# Reshaping a nanobody against a Micrococcales cupin

The starting design was a 117-residue nanobody that lay against its target, a cupin from Micrococcales, using both its loops and its framework. The structures and binding effects described here all came from computation, and none is an experimental result.

Target sequence: MVGEPDRSRAQGASAVVDLRAEGEALVQEARSTGRGRAVRAVVRQPGQSLILLGLPAGGGLPEHDAPGPASLLCLSGRVTLSSEGSSHTMPAGTACVIPSERHEVTAAVDSVCLLTLSLPDS

Starting nanobody: QVQLVESGGGLVQSGDSLRLSCTASGRTDSILIMGWYRQAPGKRRELVADITKKGEANYADSVKGRFTISRDNTKDTVYLQMNSLKPEDTAVYYCNAEDLRTFEDYWGKGTQVTVSS

Here is the predicted structure of the unmutated complex.
């Protein structure tokens, strides 16, 4: 860990991942560090990334832009996907396209999401 | 593909100040957030402060009013000014950079800060 890039969270899983258990663990990790978010790559391969995202209440992803086609799935809790002039409230069991322009995600309650990304350079 | 080098740690007495710096190199143009985390023995790594490219800073409650984070985008460098240091600030301080497009984290090797009473 010390002195090397932490790639364990960015690499895809080598086995079946329990998204519920891992998502809850990520929420607790994010709370304990104070960052307000924690992530784990479930799938990471050329052209396809699935990123599990744990967001404690009040946490989220600050404003950023997408590097390619992306979508957000809410697996538990409730998040808001916002971009210039639009806002989508997403309870568990919902999915939305992530716009290419700048956007942010905020969690009203402890939430677990799955991000799907097409990242040609990774 | 991003490397972080910290400096400025050391041993000081309670009430003293220290200034940490961290310079990023490599593919830094996609790095949105840089910051400092700390880890004391037997504890989890915790956020101390972070700052966006636009200069928006966040602080842990335990350091508000004592620590100031700043960033020089022309040098890809983040600074942590630590004033009124306390023994409980003793920890290894790690520089962090987040790429929110790929969701990759980059971490420095850490610099030890030790505050004696």
């Amino acid at each position: 860990m010390v002195g090397e890039p932490d790639r364990s969270r960015a690499q895809g899983a080598s086995a079946v991942v329990d998204l519920r258990a891992e998502g809850e663990a990520l929420v607790q990790e994010a709370r304990s560090t104070g960052r307000g978010r924690a992530v784990r790559a479930v799938v990471r391969q050329p052209g396809q990334s699935l990123i599990l995202l744990g967001l404690p209440a009040g946490g989220g992803l600050p404003e950023h832009d997408a590097p390619g086609p992306a979508s957000l799935l809410c697996l538990s809790g409730r998040v808001t996907l916002s971009s210039e002039g639009s806002s989508h409230t997403m309870p568990a069991g919902t999915a939305c396209v992530i716009p290419s322009e700048r956007h942010e995600v905020t969690a009203a309650v402890d939430s677990v999401c799955l991000l799907t990304l097409s990242l040609p350079d990774s | 593909q991003v490397q972080l080098v910290e400096s400025g740690g050391g041993l000081v007495q309670s009430g003293d100040s220290l200034r940490l710096s961290c310079t990023a190199s490599g593919r830094t143009d996609s790095i949105l957030i840089m910051g400092w985390y700390r880890q004391a023995p037997g504890k989890r790594r915790e956020l101390v402060a972070d700052i966006t490219k636009k200069g928006e800073a966040n602080y842990a409650d335990s350091v508000k009013g004592r620590f100031t984070i700043s960033r020089d985008n022309t040098k890809d460098t983040v600074y942590l000014q630590m004033n009124s240091l306390k023994p409980e600030d003793t920890a290894v301080y790690y520089c962090n950079a987040e790429d929110l497009r790929t969701f990759e984290d980059y971490w420095g090797k850490g610099t030890q800060v030790t505050v004696s009473s």

Numbering is sequential along each chain, with no antibody scheme applied. The nanobody's Y37, N96, E98 and D105 surrounded target R35, and E98 also paired with target R37. In CDR3, F103 rested on target I51, L61, L115 and L117, L100 on P62 and H64, and R101 on P67, while T102 made a backbone hydrogen bond to target R44. Elsewhere, the nanobody's I33 touched target P62, K54 paired with E63, and L47 lay against T33 and G34.

Each variant was built from the best design so far, the incumbent, and compared with it. All replacements were in the nanobody.

1. E98D+R101H+F103V was predicted to be strongly deleterious. No reliable pose emerged, so the new contacts were unknown. Aspartate may have been too short to bridge target R35 and R37, and valine too small to cover the hydrophobic patch around I51, but neither effect could be separated from that of H101.

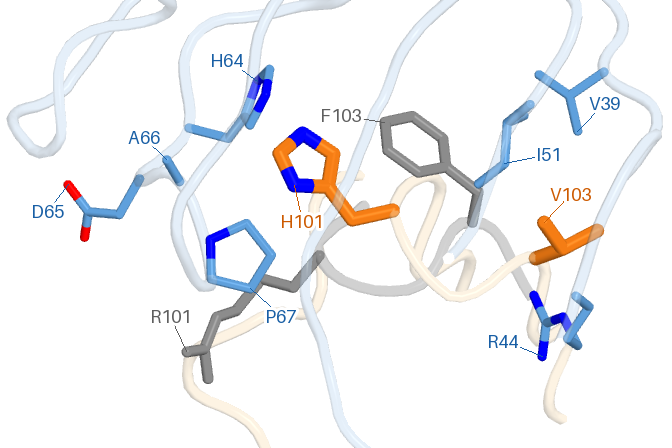
F103V and R101H near target R44, I51, H64 and P67, with old side chains in gray, new ones in orange and target residues in blue. Here and below, any dashes link polar atoms that lie close in one sampled model; the text goes by what most predictions agree on, which may be fewer bonds.

2. L100N+D105Y+Y106F also scored far below the incumbent, and its placement on the target was uncertain. Asparagine put a polar group where leucine had met target P62 and H64, and tyrosine removed a charge that had paired with R35. Either could have mattered more than the change at Y106, which had only grazed target P5.

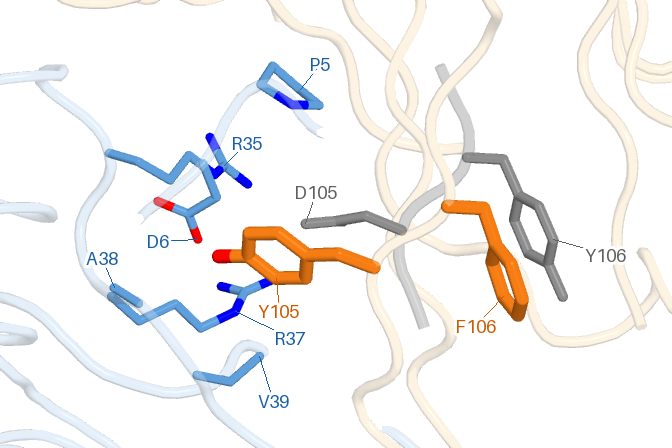
D105Y and Y106F with target P5, D6, R35 and R37.

3. L100M+E104L+Y106R was predicted to destabilize the complex greatly. M100 kept target H64 but lost P62, suggesting that branched leucine fitted that spot better. L104 gained packing against target R44, while R106 found no lasting partner.

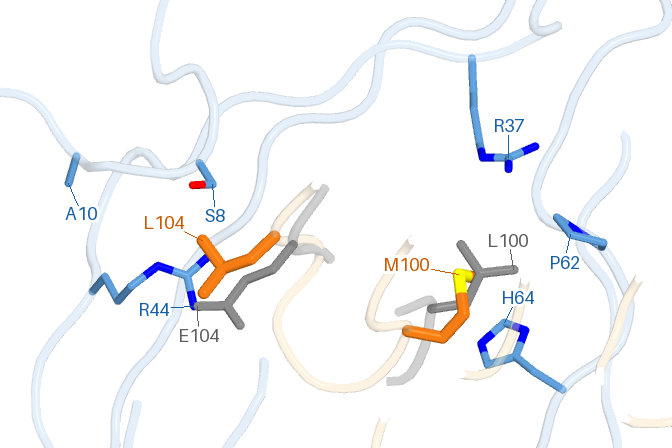
L100M and E104L with target R37, R44, P62 and H64.

4. For L100G+T102S, the prediction was strongly deleterious. Glycine gave up the packing on target P62 and H64, although S102 kept the backbone bond to target R44. The nanobody shifted, bringing R101 onto target L119 and pulling L47 off T33 and G34. Leucine may have helped hold the whole binder in register.

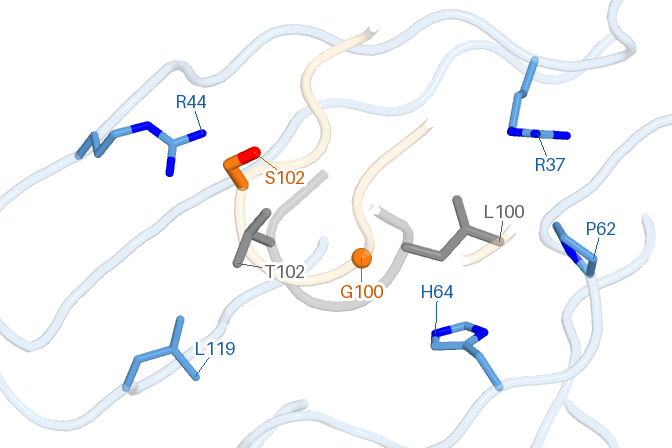
L100G and T102S with target R44, P62, H64 and L119.

5. L32I+I33P+R101S was predicted to be neutral, and the incumbent stayed. In CDR1, P33 loosened the contact with target P62, but I32 settled on H64 and the unchanged T52 reached P62, perhaps compensating. S101 still packed on target P67, so that contact did not require a long, charged side chain.

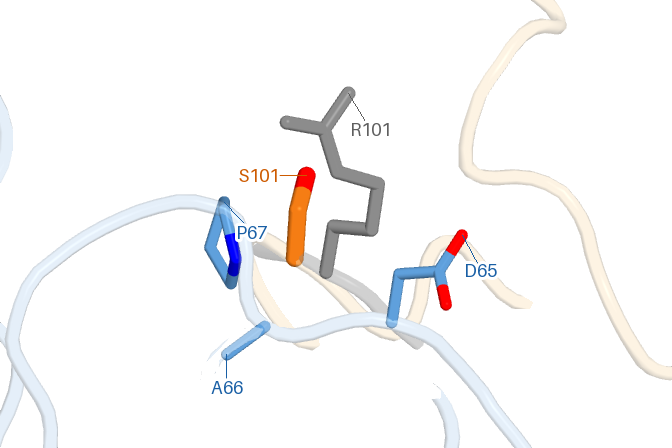
R101S beside target D65, A66 and P67.

6. E98R+T102Y+Y106F scored far below the incumbent and yielded no dependable pose. E98 had formed salt bridges with target R35 and R37, so an arginine there would be expected to turn attraction into repulsion. The bulky tyrosine at 102 could also have contributed.

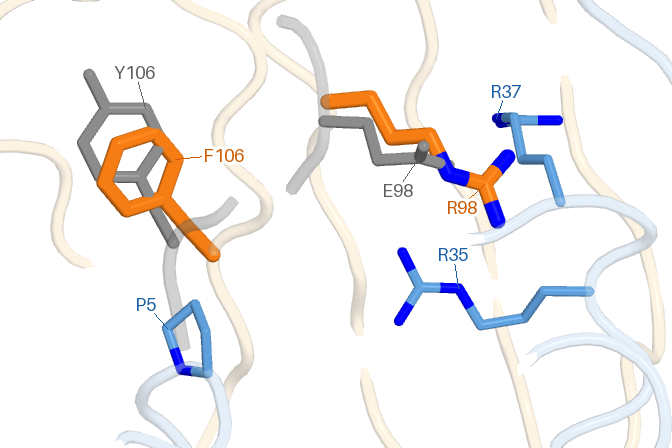
E98R and Y106F with target P5, R35 and R37.

7. I33M+E98S+D105S was predicted to be highly deleterious. The complex could not be modelled with confidence. The serines removed both carboxylates that had paired with target R35, a plausible cause, though methionine also replaced the isoleucine that had rested on target P62.

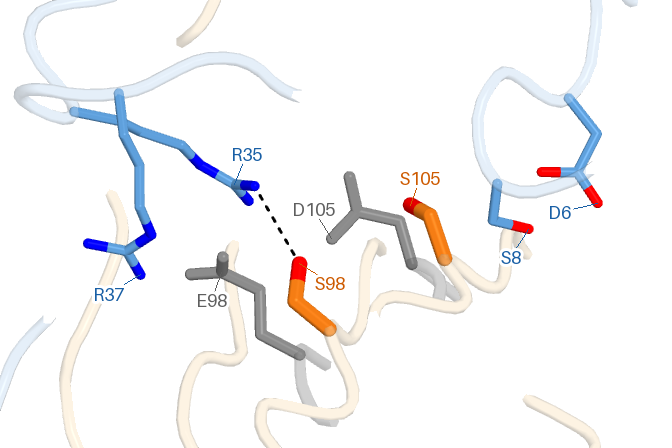
D105S and E98S with target D6, S8, R35 and R37.

8. F103Y+D105L was predicted to destabilize the complex, clearly but less severely. Y103 kept the hydrophobic contacts and added a hydrogen bond to target H64. L105 could only pack against R35, where aspartate had formed a salt bridge; the pose shifted, and N96 lost its hydrogen bond to that arginine. The missing charge seemed the likelier cost.

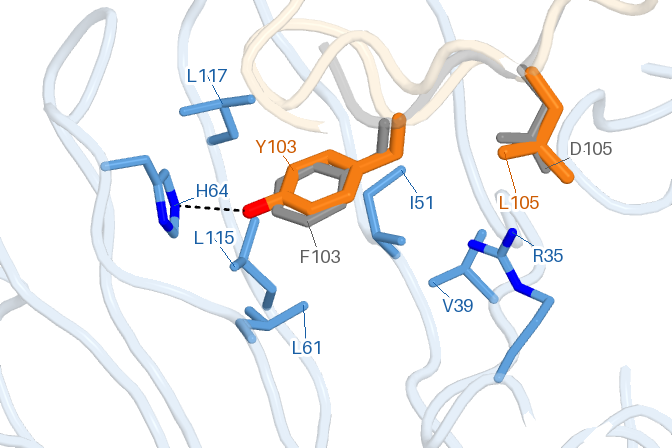
F103Y and D105L with target R35, I51, L61, H64, L115 and L117.

9. L32N+F103M was predicted to be beneficial and became the incumbent. M103 packed on target I51, L61 and L115, let go of L117, and added a backbone hydrogen bond to target R44. The nanobody's E104, D105 and Y106 all gained contact with target R9. Since N32 only brushed H64, flexible methionine may have let CDR3 settle more favorably, although neither replacement was tested alone.

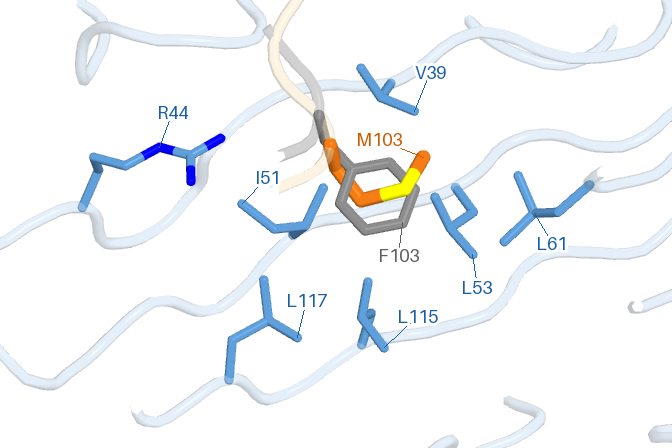
F103M among target R44, I51, L61, L115 and L117.

10. Against the new incumbent, R27K+E98K was predicted to be strongly deleterious. It gave no trustworthy pose. R27 in CDR1 had made no consistent contact, which pointed to position 98, where lysine put a positive charge in the place facing target R35 and R37.

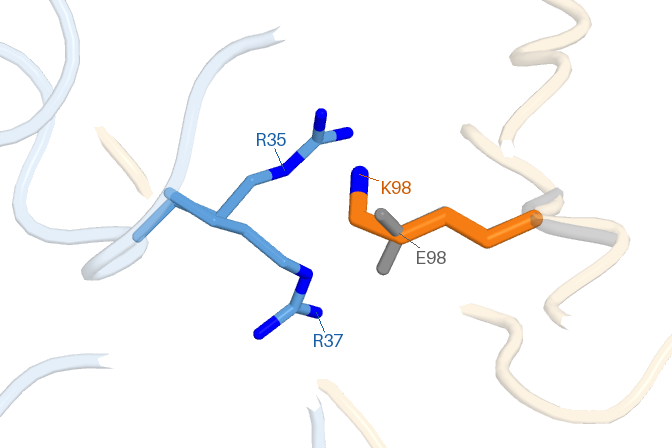
E98K with target R35 and R37, the variant laid onto the earlier design's pose.

11. R27Y+R101F scored far below the incumbent, again without a convincing pose. R101 had lain against target D65 and P67. A rigid aromatic ring may have fitted that loop poorly, though an indirect effect of Y27 could not be excluded.

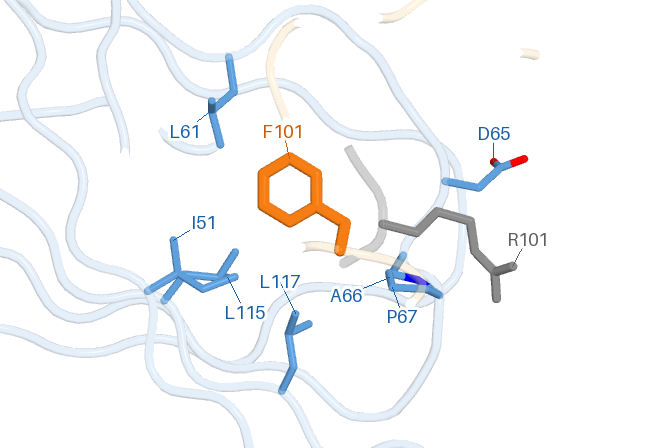
R101F with target L61, D65, A66, P67 and L117.

12. A large destabilization was predicted for N32F+N96K+T102I. K96 placed a positive charge near target R35, where asparagine had made a hydrogen bond, and this repulsion was a likely contributor. I102 kept the backbone bond to target R44 but lost L119, and E104 and D105 left target R9. New contacts, including F32 on target H64 and a salt bridge from E104 to target R44, did not make up the difference.

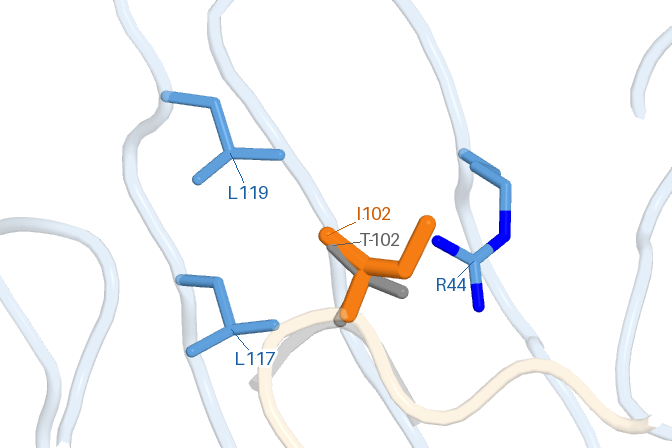
T102I with target R44, L117 and L119.

13. D50N+E104Y+Y106L was predicted to be very deleterious. Y104 packed on target R9 and R44, but L106 lost R9. In CDR2, N50 bonded to the backbone of target T33, while L47 lost its own bond to T33, Y37 its bond to R35, and I33 its packing on P62. Losses across the interface apparently outweighed the local gains.

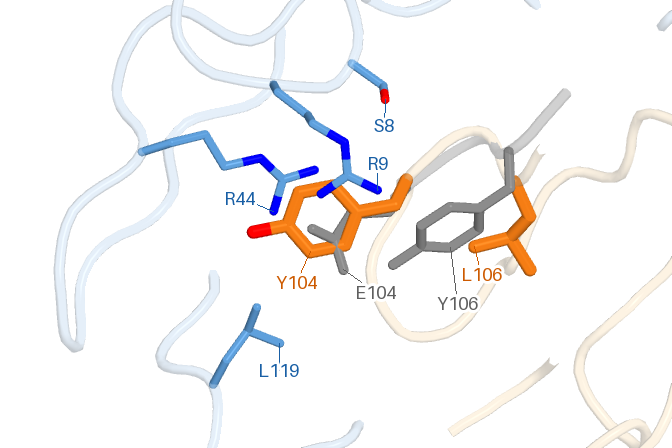
E104Y and Y106L with target S8, R9, R44 and L119.

14. D50T+R101L scored far below the incumbent and could not be placed reliably. D50 had only skirted target R37, while R101 had packed on D65 and P67. Losing an acid near an arginine may have hurt, as may the shape of leucine, but the contacts did not settle the matter.

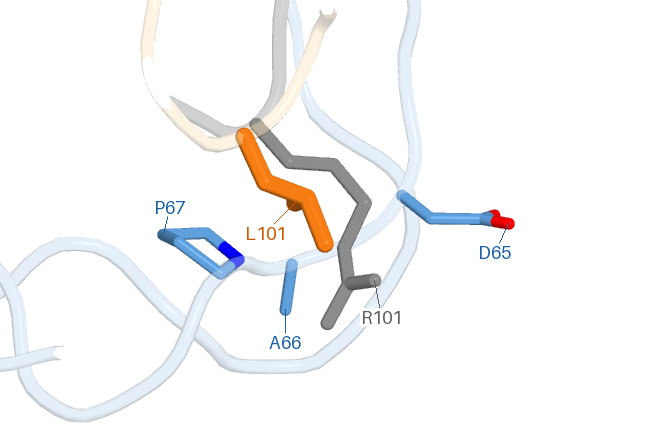
R101L with target D65, A66 and P67, the variant laid onto the earlier design's pose.

15. N32D+K54R+E104Y was predicted to destabilize the complex severely. D32 formed a salt bridge with target R37, but R54 lost the one lysine had made with E63. Y104 packed on target P5, R7 and R44 instead of R9. The nanobody shifted, taking I33 off target P62 and L47 off T33 and G34, so the new charge pairing appeared to come at the expense of established anchors.

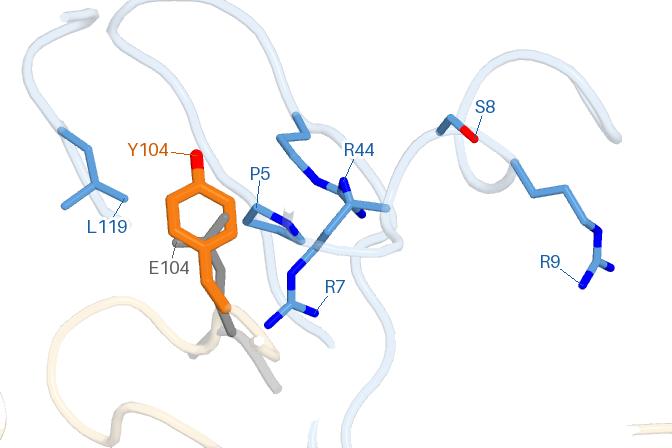
E104Y with target P5, R7, R9 and R44.

16. With I33G+E104S, the predicted effect was strongly deleterious. Glycine lost target P62, and serine gave up the packing on R9, only grazing target S8 and R44. The nanobody's L47 also came off G34, and D105 lost a backbone bond to S8. Both new residues probably offered too little surface to hold their neighbors in place.

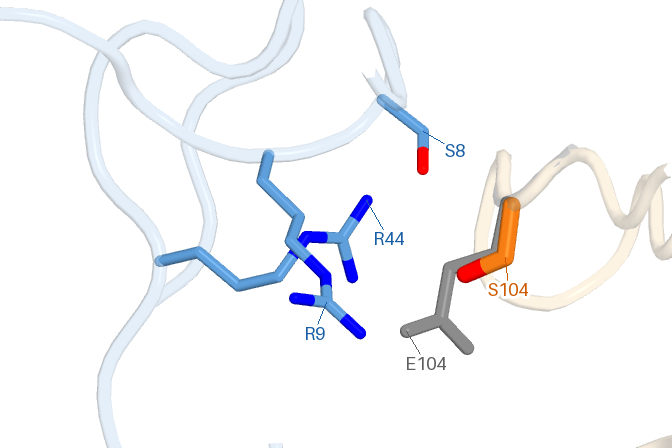
E104S with target S8, R9 and R44.

17. R101V+E104F+D105E was predicted to stabilize the complex and became the incumbent. V101 kept target D65 and P67, F104 packed on target R9 and R44, and E105 preserved the salt bridge to R35. The nanobody's own R44 gained a hydrogen bond to target S32, D50 paired with R37, and W107 reached M1, although N96 lost its bond to R35 and M103 left L61. An aromatic ring suits the flat faces of arginines, but tyrosine had made similar contacts in a poor variant, so the credit belonged to the combination.

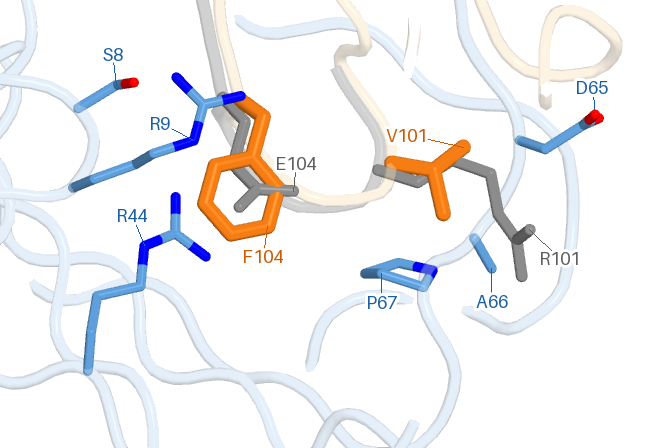
R101V and E104F with target R9, R44, D65 and P67.

18. N96W+T102V+M103Q scored far below the incumbent. The nanobody adopted a different pose, with W96 just reaching target R40 and V102 losing the backbone bond to target R44. Q103 hydrogen-bonded to that arginine but abandoned I51 and L115, consistent with a polar amide being a poor match for the hydrophobic patch.

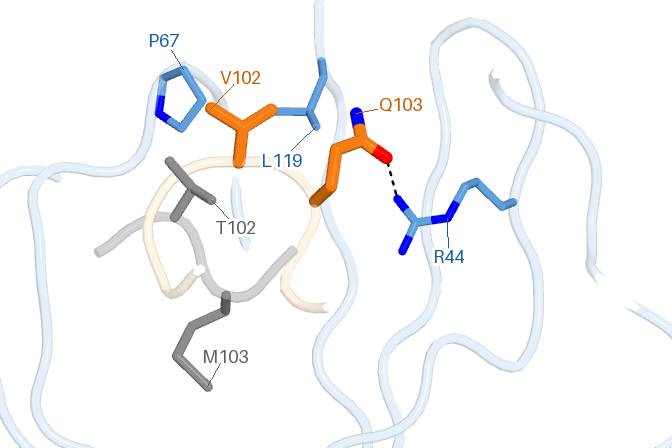
M103Q and T102V with target R44, P67 and L119, the old binder laid onto the new pose.

The best design overall was variant 17, carrying L32N+R101V+F103M+E104F+D105E. It scored far above the starting nanobody, and its predicted interface was confident.

Final nanobody: QVQLVESGGGLVQSGDSLRLSCTASGRTDSINIMGWYRQAPGKRRELVADITKKGEANYADSVKGRFTISRDNTKDTVYLQMNSLKPEDTAVYYCNAEDLVTMFEYWGKGTQVTVSS

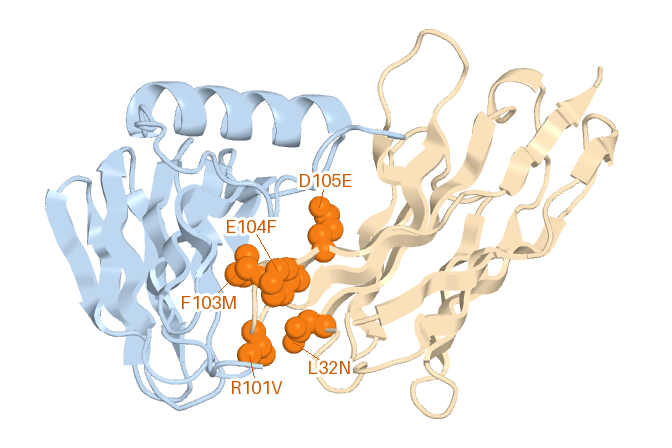
The final complex, with the target in pale blue, the nanobody in pale orange and the side chains that differ from the start as orange spheres.

The predictions favored, above all, acidic side chains facing target R35 and R37. Every variant that replaced the nanobody's E98 lost a reliable pose, even with aspartate. Position 105 accommodated aspartate or glutamate, and D50 and Y37 completed the group. Removing these acids or adding lysine or arginine at 96 or 98 went with much of the predicted damage.

Along CDR3, the favored pattern was leucine at 100 on target P62 and H64, threonine at 102 by target R44 and L119, and a sizable hydrophobic residue at 103 on I51 and L115, with methionine in the best design. Valine, serine or arginine at 101 was compatible with the P67 contact, whereas histidine, phenylalanine and leucine appeared only in poor variants. F104 and Y106 supplied rings against target R9.

Outside CDR3, the predictions favored keeping the nanobody's L47 against target T33 and G34, K54 paired with E63, and some packing on P62 from I33 or T52. Because replacements always came in groups, these preferences remained inferences. Together they argued against glycine at packing positions, small or polar residues at 103, and new contacts gained by displacing the nanobody from its anchors.